# Mutating a minibinder against an actinomycete YciI family protein

An acidic protein surface poses an awkward chemical problem: a binder must cover its nonpolar patches without stranding the nearby carboxylates away from water. The site examined here, on a YciI family protein from Actinomycetes, mixed glutamate and aspartate with alanine and leucine along a helical face beside a strand edge. Nothing was assayed; all structures and effects on binding were predicted by a model.

Target sequence: MKYVVLLVGYADGRSWDERSEAEQAEFLEAHAGFDAAVEAADGCAIIAGEALNDDGSDATVVINHADADPVITAGAFSEATEAIGGFYVLEVPDLSTLLELVKKMPPYTMELRPVVEYEME

Starting binder, 70 residues: SVREEMRRVAEELRDVLRNSEGPSEATEALIRILDVLIDRIENSPNIDSVRRLFERVISFVLRFLRRRDQ

The binder faced the target with helix 2, helix 3 and the loop between them. Each mutant was made from the best design so far and compared with it.

## The start of helix 3 and the middle of helix 2

The first mutant was S49R+R51V. Binder S49 had hydrogen-bonded to target D35, while binder R51 had no lasting contact. The mutant was predicted to bind less avidly than the starting design and was dropped. It could not be placed reliably on the target, and this pair alone did not show which mutation was responsible.

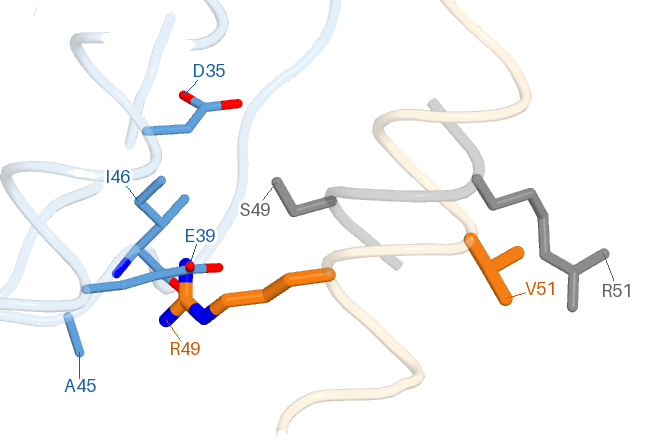
S49R+R51V near target D35, E39, A45 and I46, with old side chains in gray, new ones in orange and target residues in blue. Dashes in these pictures mark polar contacts in a single prediction; the text follows the consensus of the predictions, so the two can differ.

I33L changed a helix 2 residue that lay against target L28 and E29. The modelled interaction gained greatly in strength, and this became the best design so far. Leucine kept both contacts and also reached target A25, while binder V36 came to rest on target E29 and binder R56 on target L28. Leucine branches farther from the backbone than isoleucine, a shape that probably let the helices fit together more closely.

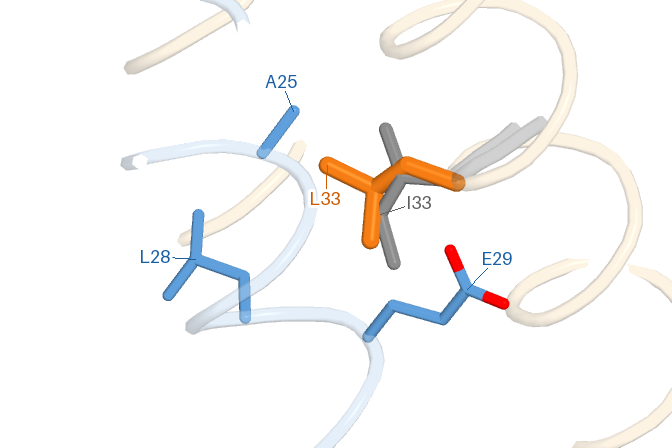
I33L with target A25, L28 and E29.

## Polar side chains around the interface

With L33 carried forward, R56S+R67G replaced two helix 3 arginines. Binder R56 had leaned on target L28, and binder R67 had formed a salt bridge with target E21. The computed result was a large loss in affinity. Neither new residue held a contact, presumably being too short, and glycine may also have loosened the helix. The cost could not be divided between them.

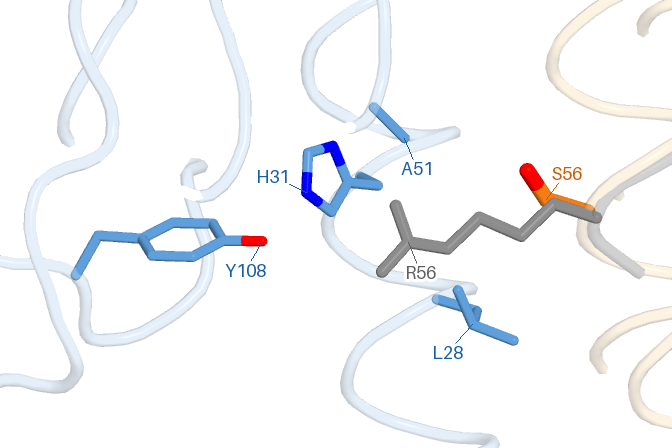
R56S with target L28, H31, A51 and Y108.

S49R was next made alone, again replacing the serine bonded to target D35. Carrying it, the binder was predicted to bind far worse than the best design so far. No reliable bound arrangement emerged. Although arginine complements aspartate in charge, it may have been a poor geometric substitute for a short hydroxyl group.

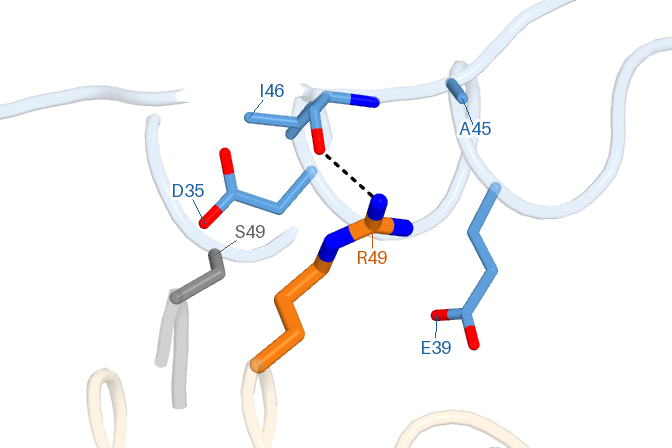
S49R with target D35, E39, A45 and I46.

R32L altered a helix 2 arginine that, in the best design so far, paired with target E26. When introduced, it severely impaired predicted binding. The model no longer settled on a position for the binder. Exchanging a positive charge for a hydrocarbon beside target E26 and E29 plausibly made the surfaces less compatible.

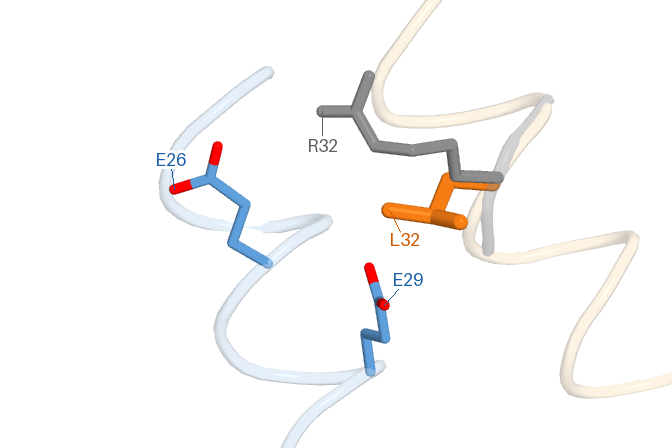
R32L laid onto the earlier design's pose, with target E26 and E29.

S44H+R52N involved the loop and helix 3. Binder S44 had hydrogen-bonded to target E39. Binder R52 had lain along target G49 and E50, bonding to the backbone of the former and the carboxylate of the latter. The mutant was expected to fall far short of the best design so far. Its placement was uncertain; asparagine lacks the reach and charge of arginine, but the histidine could also have been responsible.

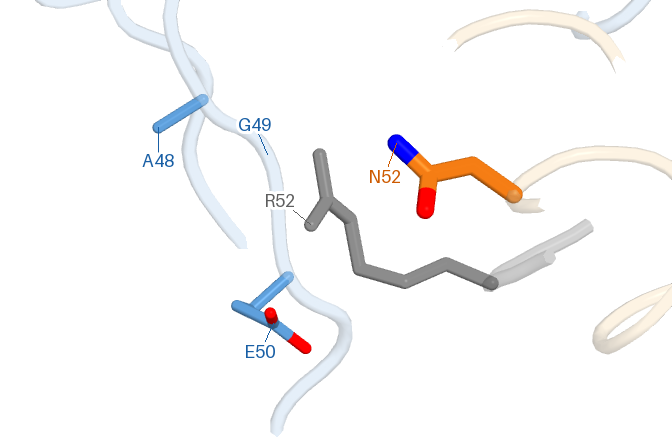
R52N with target A48, G49 and E50.

## Along helix 2

L33A+R40L changed binder L33, which touched target A25, L28 and E29, and binder R40, which lay across target D35 and A36 and formed a salt bridge with E39. The mutant was predicted to bind about as avidly as the best design so far and was not adopted. Binder A33 touched only target E29, while binder L40 packed against target D35, A36 and E39. Binder A26 and A29 found new contacts, and the bridge from binder R32 to target E26 disappeared. Helix 2 may have shifted into an alternative fit.

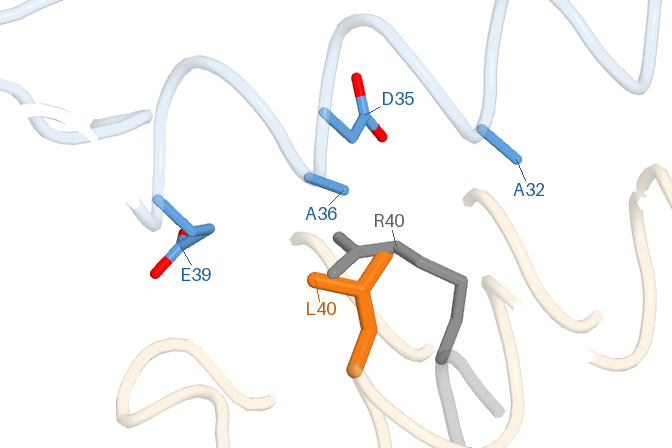
R40L with target A32, D35, A36 and E39.

R40E reversed the charge of the binder residue that paired with target E39. The predicted interaction lost much of its strength. The glutamate touched only target A36. Binder N46 took over hydrogen bonding to target E39 from binder S44, and binder R52 lost its bridge to target E50. Repulsion from target D35 and E39 was a likely cause.

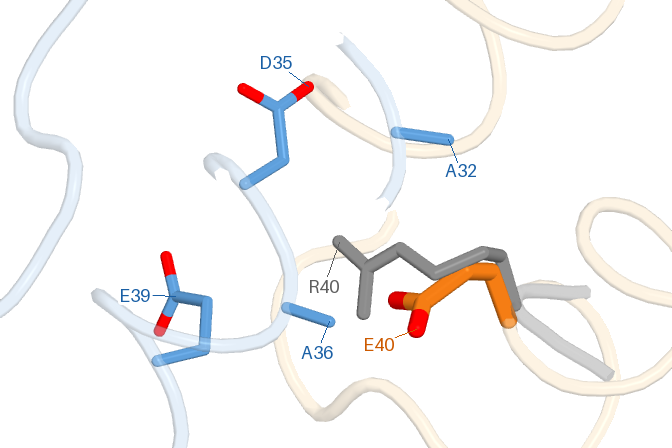
R40E with target A32, D35, A36 and E39.

A26M lengthened a binder residue that only grazed target E21 and A22. The model returned a loss in affinity. Methionine packed against both residues, but binder E25 and A29 left target A22, and binder R32 left target E26. The added bulk may have propped this end of the helix away from the target.

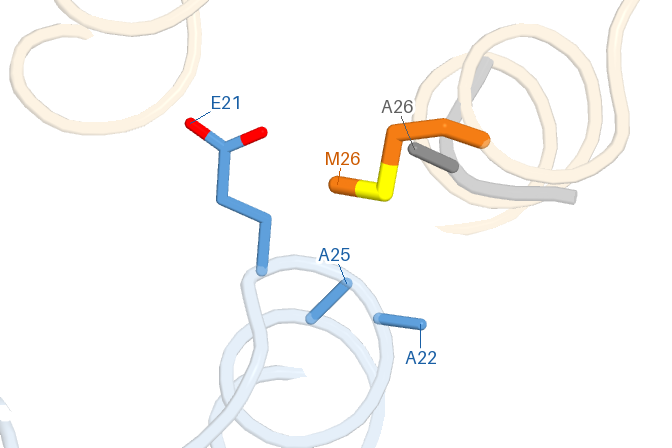
A26M with target E21, A22 and A25.

E25N+A26M combined that mutation with replacement of binder E25, which had rested on target A22. Carrying both, the binder was predicted to bind worse than the best design so far. Asparagine made no persistent contact, methionine again met target E21 and A22, and binder A29 and R32 again lost their partners. Binder F60 replaced F64 against target E21. Shortening the neighboring side chain apparently did not compensate for the methionine.

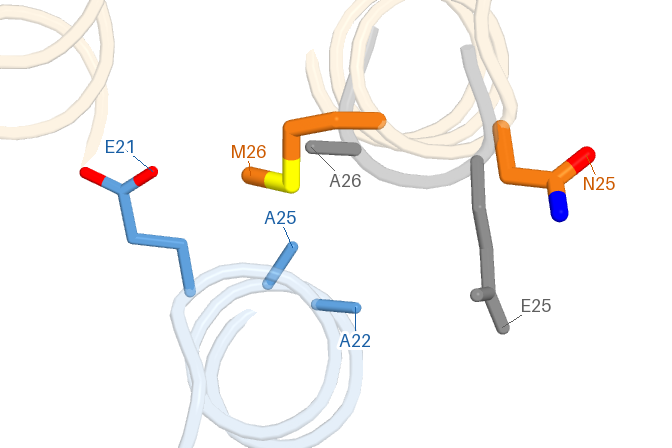
E25N+A26M with target E21, A22 and A25.

V36N+S44K replaced binder V36, which packed against target E29, and binder S44, the hydrogen-bond partner of target E39. Together, the mutations strongly impaired modelled binding. No dependable complex was obtained. A polar amide at a packing position or a long lysine in the loop could each have been at fault.

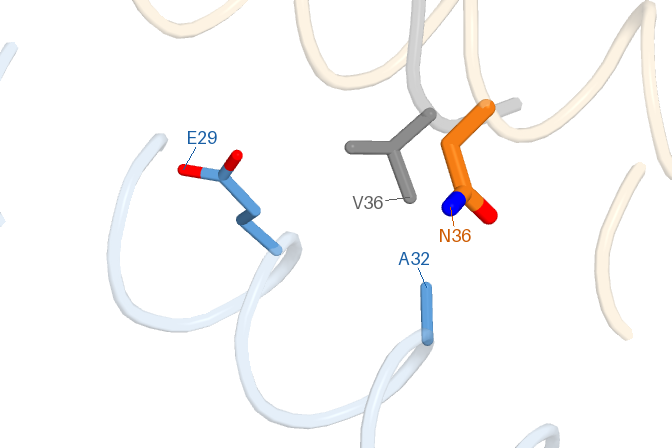
V36N with target E29 and A32.

R40L was then made with binder L33 in place, removing the arginine that touched target D35, A36 and E39. This mutant was expected to fall well below the best design so far. The new leucine packed against target A32, D35 and A36 but left E39, and binder L33 lost target A25. Loss of the salt bridge probably contributed, yet the same mutation had been tolerated alongside L33A. The effect of position 40 therefore seemed to depend on position 33, perhaps through the seating of the whole helix.

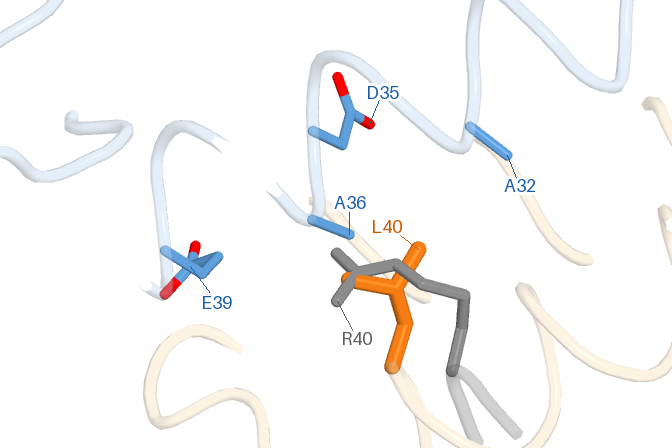
R40L with target A32, D35, A36 and E39.

## The strand edge and the loop end of helix 2

S49F put an aromatic ring in place of the binder serine bonded to target D35. The mutant was predicted to bind less avidly than the best design so far. The ring packed against target I46 and A48, but binder N46 lost its hydrogen bond to the backbone of target I46. The new packing apparently did not repay two lost hydrogen bonds. Together with S49R, this suggested that the position suited a small polar residue.

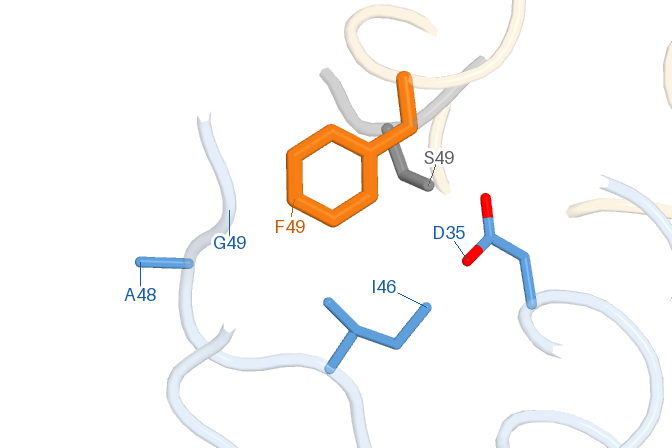
S49F with target D35, I46, A48 and G49.

L33F+R40H placed rings at binder L33, which lay on target A25, L28 and E29, and binder R40, the partner of target E39. The computed interaction weakened sharply. The binding geometry could not be established. Phenylalanine may have crowded the helices, and histidine is shorter than arginine and mostly uncharged, but neither was tested alone.

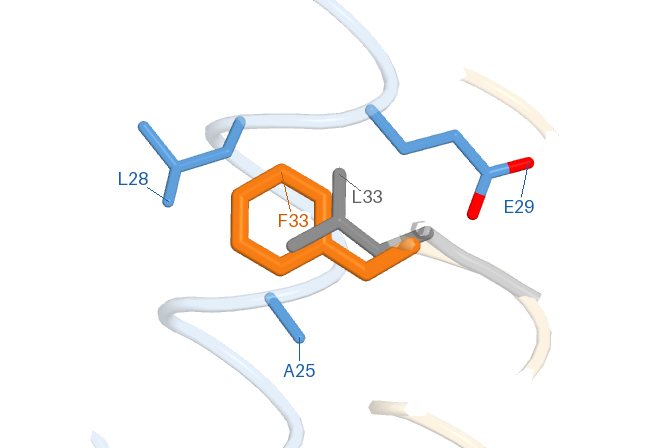
L33F laid onto the earlier design's pose, with target A25, L28 and E29.

R40A trimmed the binder side chain spanning target D35, A36 and E39 to a methyl group. The prediction was a loss in affinity, though a smaller one than with R40E or R40L. Alanine held no contact, binder N46 gained a hydrogen bond to target E39, and binder R52 lost its bridge to target E50. Leaving this acidic patch open may have cost less than filling it with an ill-suited group.

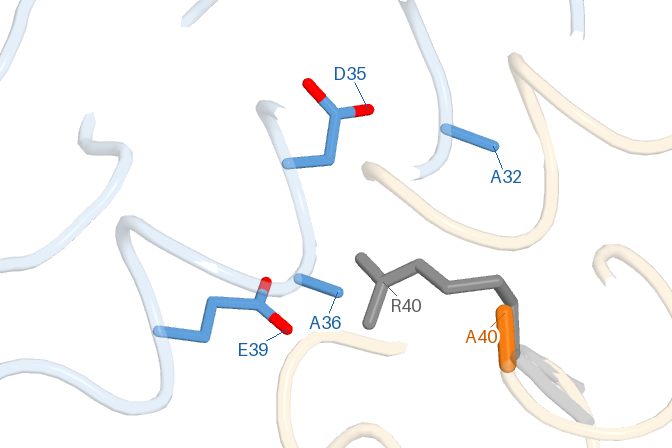
R40A with target A32, D35, A36 and E39.

## Helix 1 and the face of helix 3

N19R changed a helix 1 residue with no stable target contact. Carrying it, the binder was predicted to bind much like the best design so far, and the mutation was not kept. Arginine made no contact either, suggesting that positive charge added little this far from the target.

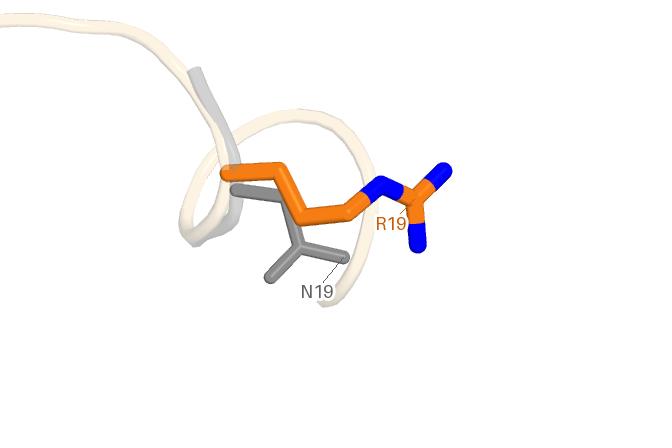
N19R, with no target residue close enough to be drawn.

F60W+F64Y enlarged two helix 3 rings. Binder F60 had covered target Q24, A25 and L28, and binder F64 had rested on target E21. The pair greatly impaired predicted binding. The model found no convincing placement, possibly because the larger, more polar rings did not fit, although their separate effects were unknown.

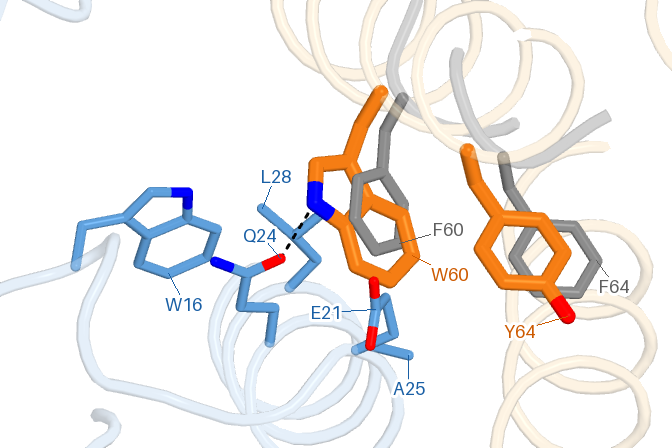
F60W+F64Y with target W16, E21, Q24, A25 and L28.

L33A+R56M changed two binder residues that both touched target L28, with binder L33 also meeting target A25 and E29. The mutant was expected to fall short of the best design so far. Alanine kept target L28 and E29 but lost A25, while methionine packed against target L28 and H31. Contacts near the start of helix 2 rearranged, and binder R32 lost its salt bridge. Reduced packing at position 33 or the missing charge at position 56 might explain the result.

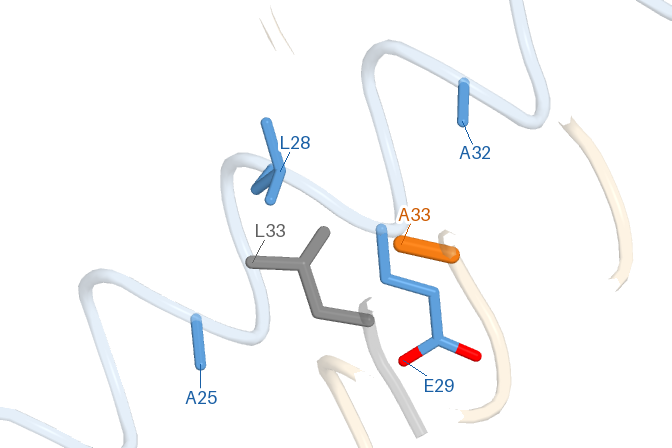
L33A with target A25, L28, E29 and A32.

V57I+R63G changed two helix 3 residues, neither in steady contact with the target. The mutant was predicted to bind more avidly than the best design so far and replaced it. Isoleucine reached target L28, glycine made no contact, and the bridge from binder R52 to target E50 was lost. The extra packing offered the simplest explanation, but a contribution from R63G could not be excluded.

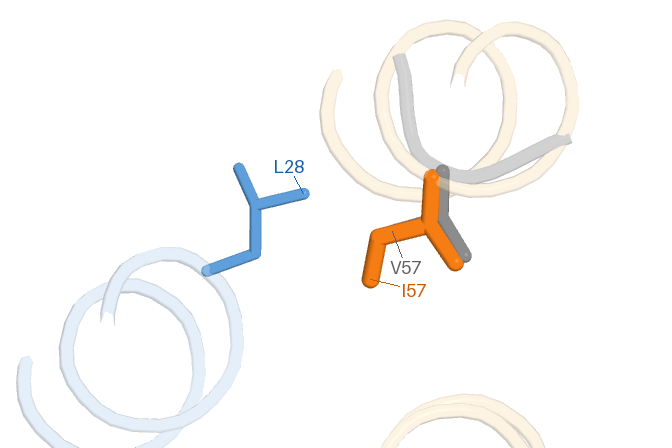
V57I with target L28.

## The resulting complex

The best design overall carried I33L+V57I+R63G. Its interface was modelled with confidence, and its predicted binding was far stronger than that of the starting design.

Final sequence: SVREEMRRVAEELRDVLRNSEGPSEATEALIRLLDVLIDRIENSPNIDSVRRLFERIISFVLGFLRRRDQ

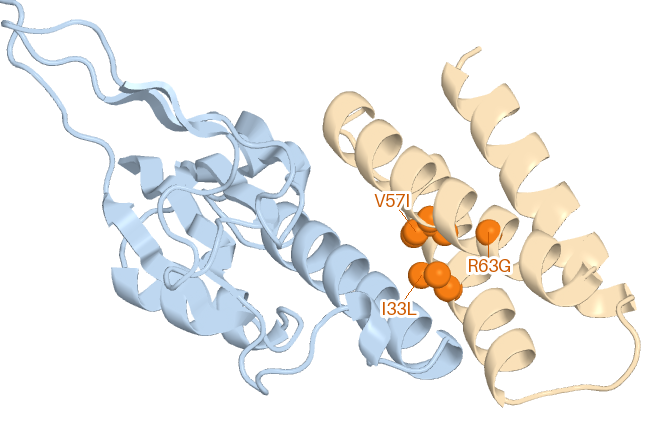
The final complex, with the target in pale blue, the binder in pale orange and side chains that differ from the start as orange spheres.

## What the target asks of a binder

The predictions favored close nonpolar packing around target L28, supplied by binder L33, I57, F60 and the aliphatic part of R56. Leucine at position 33 gave the only gain traced to a single mutation. Binder V36, L53 and F64 extended the packing to target E29, A32 and E21, respectively.

Around this patch, they favored arginines facing the acidic surface and short polar residues near the loop. Binder R40 paired with target E39, and binder R32 was worth keeping beside target E26 and E29, although its salt bridge was not a constant feature. A small hydrogen-bonding residue suited binder position 49, and binder N46 bonded to the target's strand backbone. Support for binder S44, R52, R56 and R67, as for V36, F60 and F64, came from their contacts and from double mutants only.

The predictions disfavored negative charge at binder position 40, large side chains at positions 26 and 49, and leucine at position 32 or, while L33 was present, at position 40. New contacts tended not to help when they displaced neighboring ones.